The starting design is a 66-residue minibinder with three helices, set against an SMI1/KNR4 family protein.

Target sequence: MGLQVIKKKMSEFNLDIRLDKNINSHQVLKKFEDENSFDISDDYKEFLNLYGECWIEEDNVFFPVLEDNPLADNGNLRLGYFYGLNNNDANIIKLKEDLSEQMPDWIIPIADGDGGDQICLGVKGEAAGKVYFWDHELTNGVKDTFLVANSFSDFIQSLFIEETADEDDEDDGILSIELDDDLLNS

Starting design: GVKALYYRFEKIYRYLYRRNYISRILNRYYYRFKREYYRGRASLASLQRLYRIYLIYLERYLRRRR

Predicted structure:
Amino acid sequence: MGLQVIKKKMSEFNLDIRLDKNINSHQVLKKFEDENSFDISDDYKEFLNLYGECWIEEDNVFFPVLEDNPLADNGNLRLGYFYGLNNNDANIIKLKEDLSEQMPDWIIPIADGDGGDQICLGVKGEAAGKVYFWDHELTNGVKDTFLVANSFSDFIQSLFIEETADEDDEDDGILSIELDDDLLNS
Amino acid sequence: GVKALYYRFEKIYRYLYRRNYISRILNRYYYRFKREYYRGRASLASLQRLYRIYLIYLERYLRRRR
């Protein structure tokens, strides 16, 4: 069962877990599935029940992707924050609703990537249970989803930490600078 | 507020990332900012400080690429 594999892998990390025990995750997810005709995989449902909204405390957590894409430099992407079901900005259902005009209807966001991109779970048809990367800025007619892993359990197993140089080697203080307005403006 | 600052940082980071203006130190401060934002305990001032530190390292990075 994928749950044992997930538990073993997650035990390798120091986790900042934010579970609201007053939330019935199975009931919330069942309603979300029914309202949208989603098929949310059992291994992800169990992950949410055990870990909820969480952050891996170690820096520089990466994962490989199965499908080549322009942002996966050397075939790897960086993992951000795992979303959950708490009543806040990291709520999966709220995020899916907020992104609904851009995000394909067959994925849901499960963690943030870099720069507003999303790590997602497939929830319909042949995509159900697979993990995808979604580039939120690509337009219609351009491929915007890329296969990461064939299951959520495989995705979790694939997580790795790249060793970092000692941070204090290059920290020499704060300098005042003027940056180009084009670089700073949205 | 903190949400607006986060969205601004996301847009700047994405702009730089797509142009390969990235490094380990830049990513470290971007991810420190994201972690503190999602934890929900950080003041606007503390998040602004992390953002300003990022901008300083960005200026240093850009000088090296000149």

Helices 1 and 2 of the binder lay basic and aromatic side chains across a largely acidic surface of strands and loops. Helix 3 meets the target's C-terminal stretch. All structures and binding outcomes here are computed predictions, and none has been measured experimentally.

## Round 1: R39K

Relative to the starting design, R39K is predicted to bind worse. In helix 2, R39 forms salt bridges with target D16 and E57 and a backbone hydrogen bond with target R18. Lysine keeps the charge but yields no reliable pose, suggesting that arginine's reach and branched tip matter here. R39 stays.

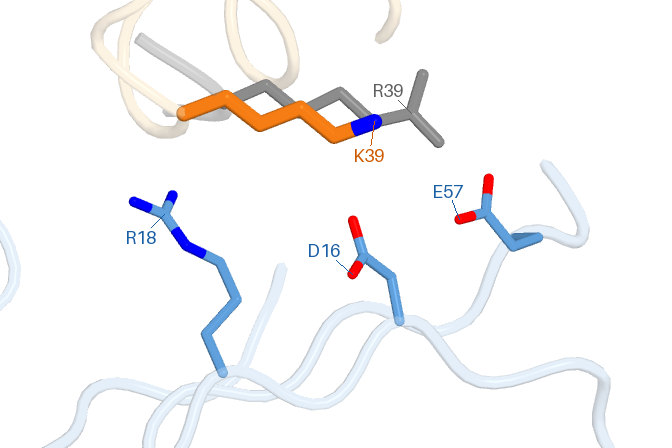
R39K beside target D16, R18 and E57, with the old side chain gray, the new one orange and target residues blue. The close-ups each come from a single predicted structure, whose polar contacts are dashed; only those that persist from model to model count as bonds in the text.

## Round 2: Y31R

The predicted binding outlook for Y31R is strongly positive. Y31, in helix 2, rests against target W55, R78 and D114 and hydrogen-bonds to D114. Arginine keeps the W55 contact, forms a salt bridge with D59 and hydrogen-bonds to the backbone of I56 and E58. A long cationic donor plausibly suits this acidic loop. Binder Y13 and N27 also gain hydrogen bonds to target R78. This design becomes the current lead.

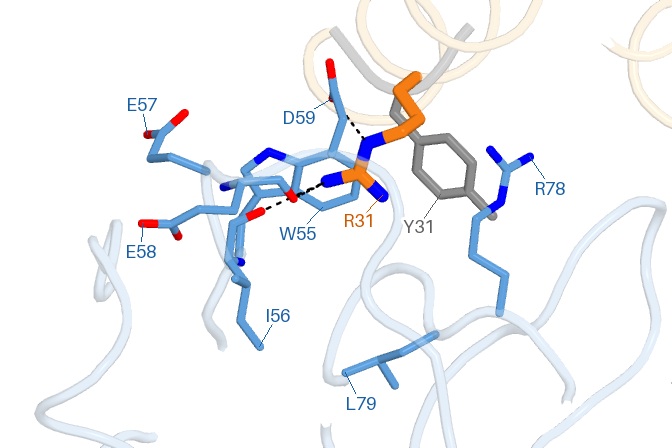
Y31R with target W55, I56, E57, E58, D59, R78 and L79.

## Round 3: R8F

The computed binding verdict for R8F is essentially steady. Neither side chain at this helix 1 position keeps a lasting contact with the target, which probably explains the tolerance. The edit is not kept.

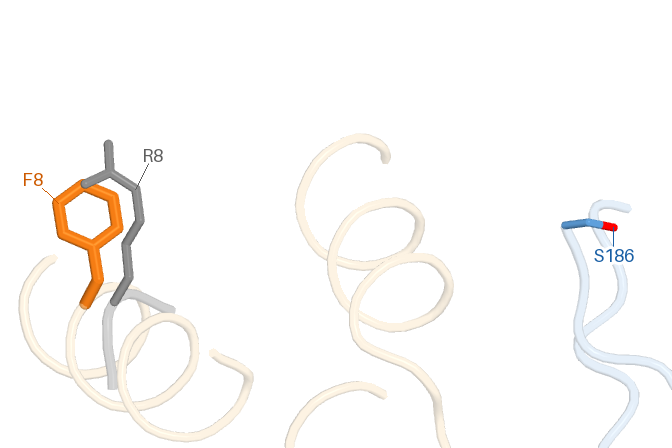
R8F with target S186.

## Round 4: Y37H

The modelled interface after Y37H is less stable than the current lead's. Y37, in helix 2, hydrogen-bonds to target D89, whereas the shorter histidine finds no consistent partner. Binder Y6 and E10 also lose hydrogen bonds to target D112 and G115, so the cost may extend beyond the edited site. Y37 stays.

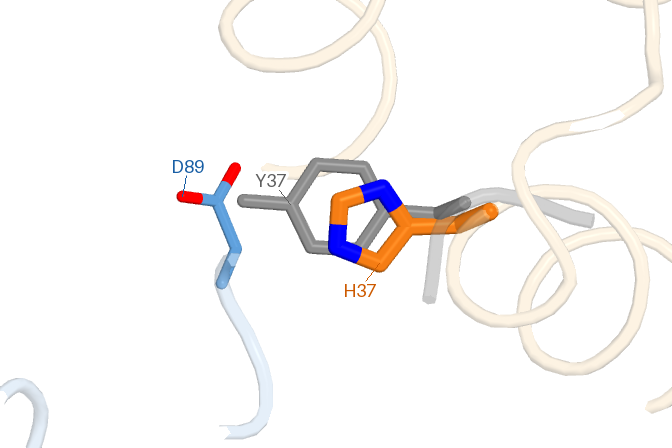
Y37H with target D89.

## Round 5: R31E

With R31E, the binder is expected to grip the target far worse. Arginine's salt bridge to target D59 and its backbone hydrogen bonds give way to a complex that cannot be modelled with confidence. Glutamate cannot donate those bonds and is probably repelled by the acidic loop. R31 stays.

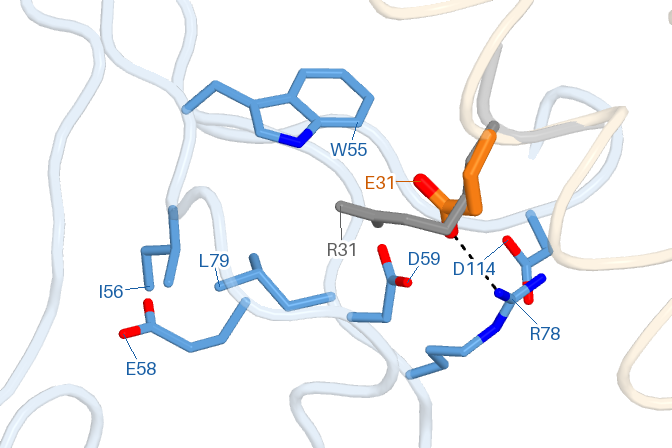
R31E with target W55, I56, E58, D59, R78, L79 and D114.

## Round 6: L55M

Following L55M, the target is predicted to be bound about as well as by the current lead. Binder L55, in helix 3, lost its packing against target L179 in round 2, and methionine likewise makes no persistent contact. The edit is dropped.

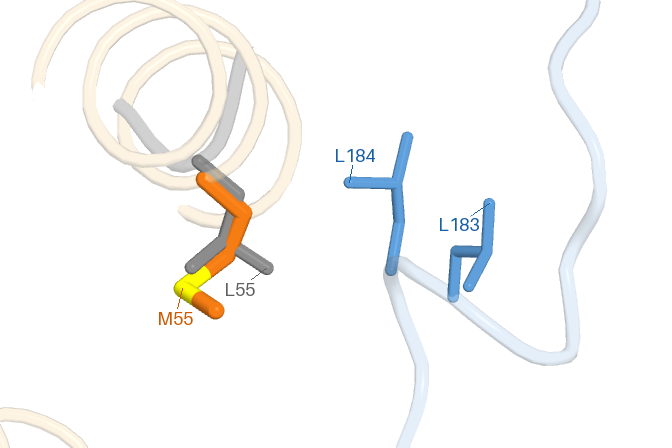
L55M with target L183 and L184.

## Round 7: E10Y

Relative to the current lead, E10Y is predicted to bind far worse. E10, in helix 1, lies close to the like-charged target D112, but it also packs against G115 and hydrogen-bonds to the backbone of G115 and G116. Tyrosine removes the charge conflict yet gives no dependable pose. Its ring may be too bulky for this close approach to the glycine loop. E10 stays.

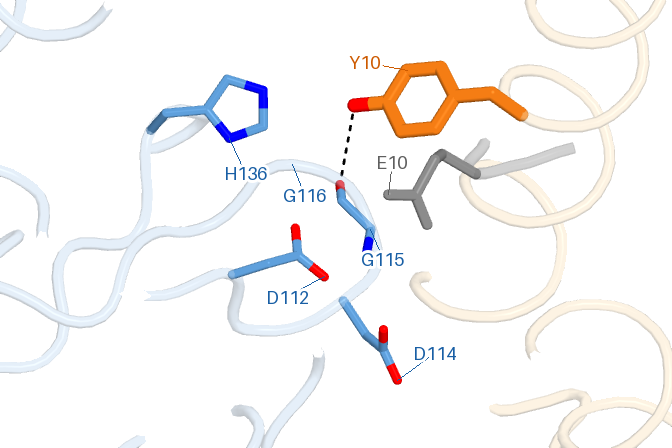
E10Y with target D112, D114, G115, G116 and H136.

## Round 8: R14K

For R14K, the computed binding outlook is positive. In helix 1, both side chains form salt bridges with target D117, D135 and E137. Lysine gives up packing against H136 and gains it against L71 and D117, while binder E10 settles against target G116. The slimmer side chain may fit this acidic cluster more closely. This design becomes the current lead.

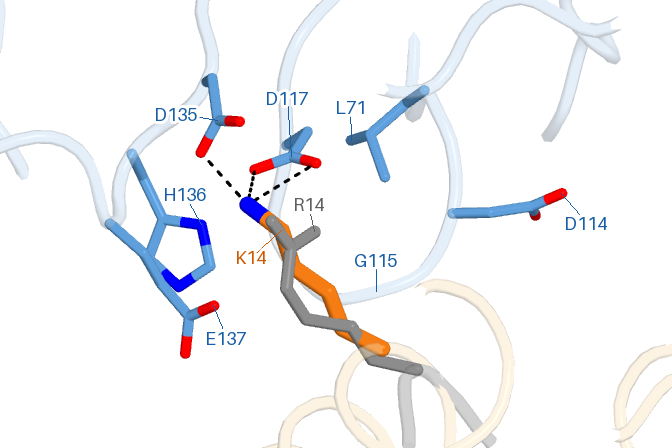
R14K with target L71, D114, G115, D117, D135, H136 and E137.

## Round 9: S43T

The predicted verdict on S43T is little change in binding. Neither serine nor threonine engages the target from this binder loop, so the added methyl group appears to matter little. S43 stays.

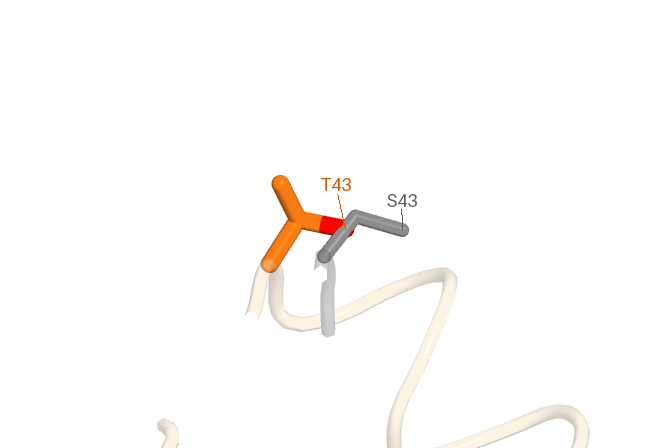
S43T, with no target residue close enough to be drawn.

## Round 10: Y13L

After Y13L, the interface is predicted to be far less stable. Y13, in helix 1, packs against target D114 and hydrogen-bonds to R78. Leucine packs against D114 and G115 but cannot make that bond. Binder Y17 takes up R78 and D114 while losing its packing on target L71, and binder E10 loses its bond to G115. The tyrosine may therefore help position its neighbours. Y13 stays.

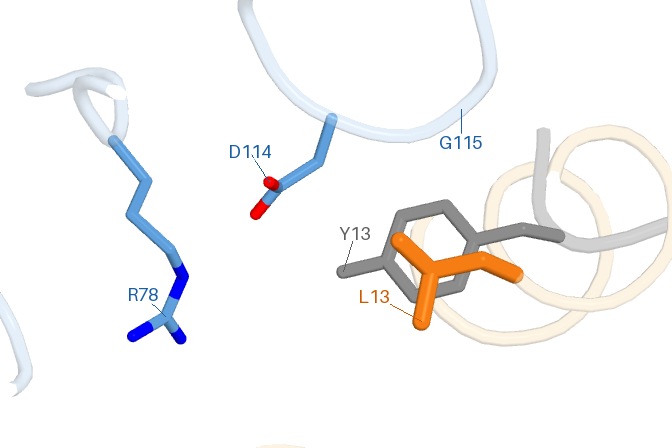
Y13L with target R78, D114 and G115.

## Round 11: R41E

With R41E, the binder is expected to grip the target better. Loop residue R41 has no stable contact in the current lead and began near the like-charged target R18. Glutamate forms a salt bridge with that arginine. The new pairing apparently outweighs the loss of hydrogen bonds from binder Y37 and Y38 to target D89 and R18. This design becomes the current lead.

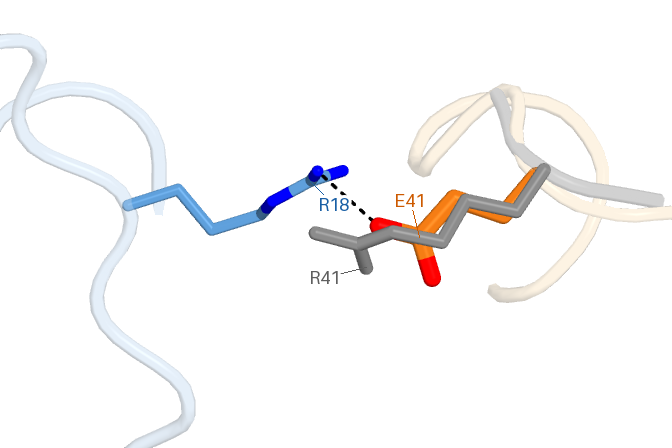
R41E with target R18, the old binder laid onto the new pose.

## Round 12: K34Y

Following K34Y, predicted binding is far weaker than the current lead's. K34, in helix 2, lies against target W55 and forms salt bridges with D112 and D114. With tyrosine, no trustworthy pose emerges, probably because a bulky neutral ring cannot satisfy these aspartates. K34 stays.

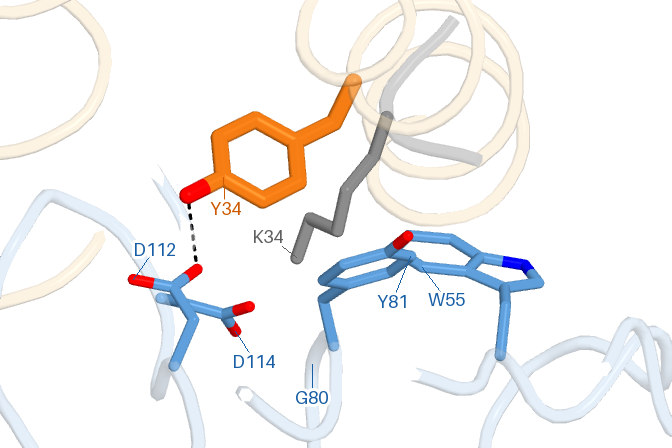
K34Y with target W55, G80, Y81, D112 and D114.

## Round 13: N27R

Relative to the current lead, N27R is expected to bind worse. N27, in helix 2, hydrogen-bonds to target N60 and R78. Arginine instead presses its positive charge close to R78 and pairs with D114, which binder K34 loses as the pose shifts. Repulsion and competition for D114 may both contribute. N27 stays.

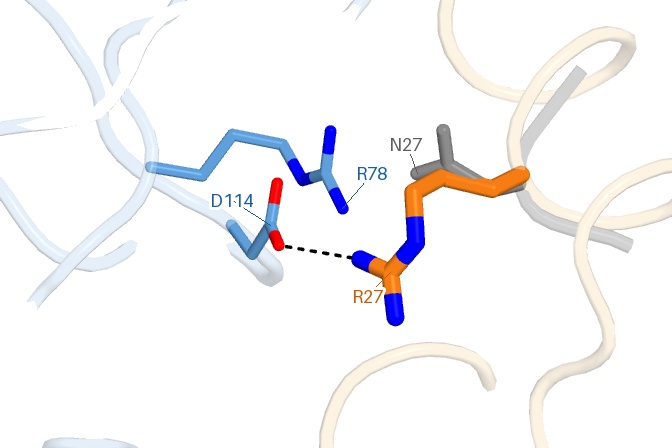
N27R with target R78 and D114, the old binder laid onto the new pose.

## Round 14: S23A

The modelled binding outlook for S23A is negative. In the loop before helix 2, serine only grazes target D166 and D168, and alanine brushes D166. The pose shifts, but such faint contacts do not explain the decline. S23 stays.

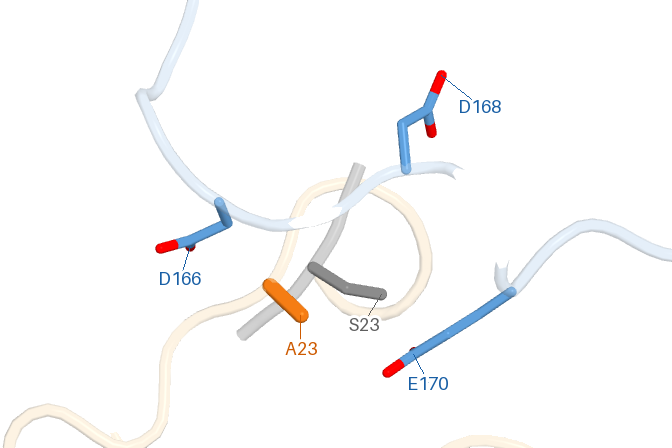
S23A with target D166, D168 and E170.

## Round 15: Y21N

The computed verdict on Y21N is worsened binding. Y21, in the same loop, makes marginal contact with target L175, and asparagine holds none. The binder moves and its K14 loses packing against target L71, so the effect may be indirect. Y21 stays.

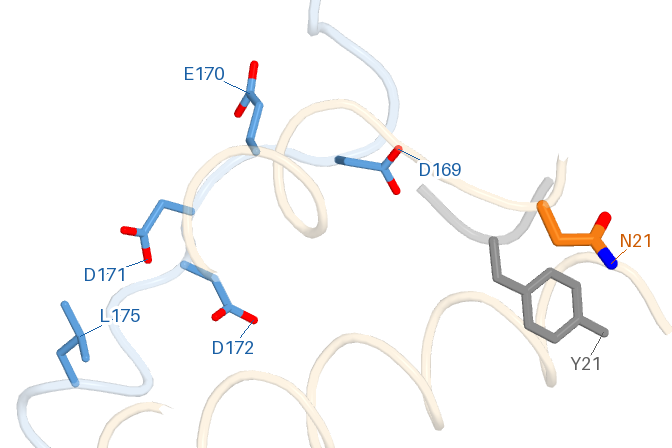
Y21N with target D169, E170, D171, D172 and L175.

## The final design

The best design overall carries Y31R+R14K+R41E. It is predicted to bind far better than the start, with a confidently modelled interface.

Final design: GVKALYYRFEKIYKYLYRRNYISRILNRYYRRFKREYYRGEASLASLQRLYRIYLIYLERYLRRRR

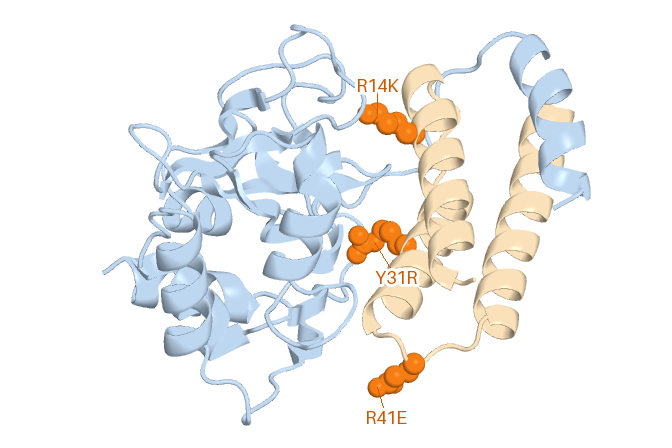
The final complex, with the target pale blue, the binder pale orange and side chains that differ from the start as orange spheres.

## What the target wants

The predictions favor positive side chains on helices 1 and 2, matched to individual acidic sites. Binder position 31 prefers arginine beside target W55 and D59, and position 39 prefers it near D16. Lysine suits position 14, against target D117, D135 and E137, and position 34, against D112 and D114.

The target's arginines call for different partners. Glutamate at binder position 41 pairs with R18, while tyrosine at 13 and asparagine at 27 hydrogen-bond to R78. The models also favor retaining binder E10 against the glycine loop, along with Y21, S23 and Y37, whose roles are less clear. Positions 8, 43 and 55 tolerate the edits tried, without gain.

The predictions argue against tyrosine at binder positions 10 and 34, negative charge at 31, arginine at 27 and leucine at 13. Even arginine and lysine are not interchangeable, since the same swap is predicted to help at position 14 and hurt at 39.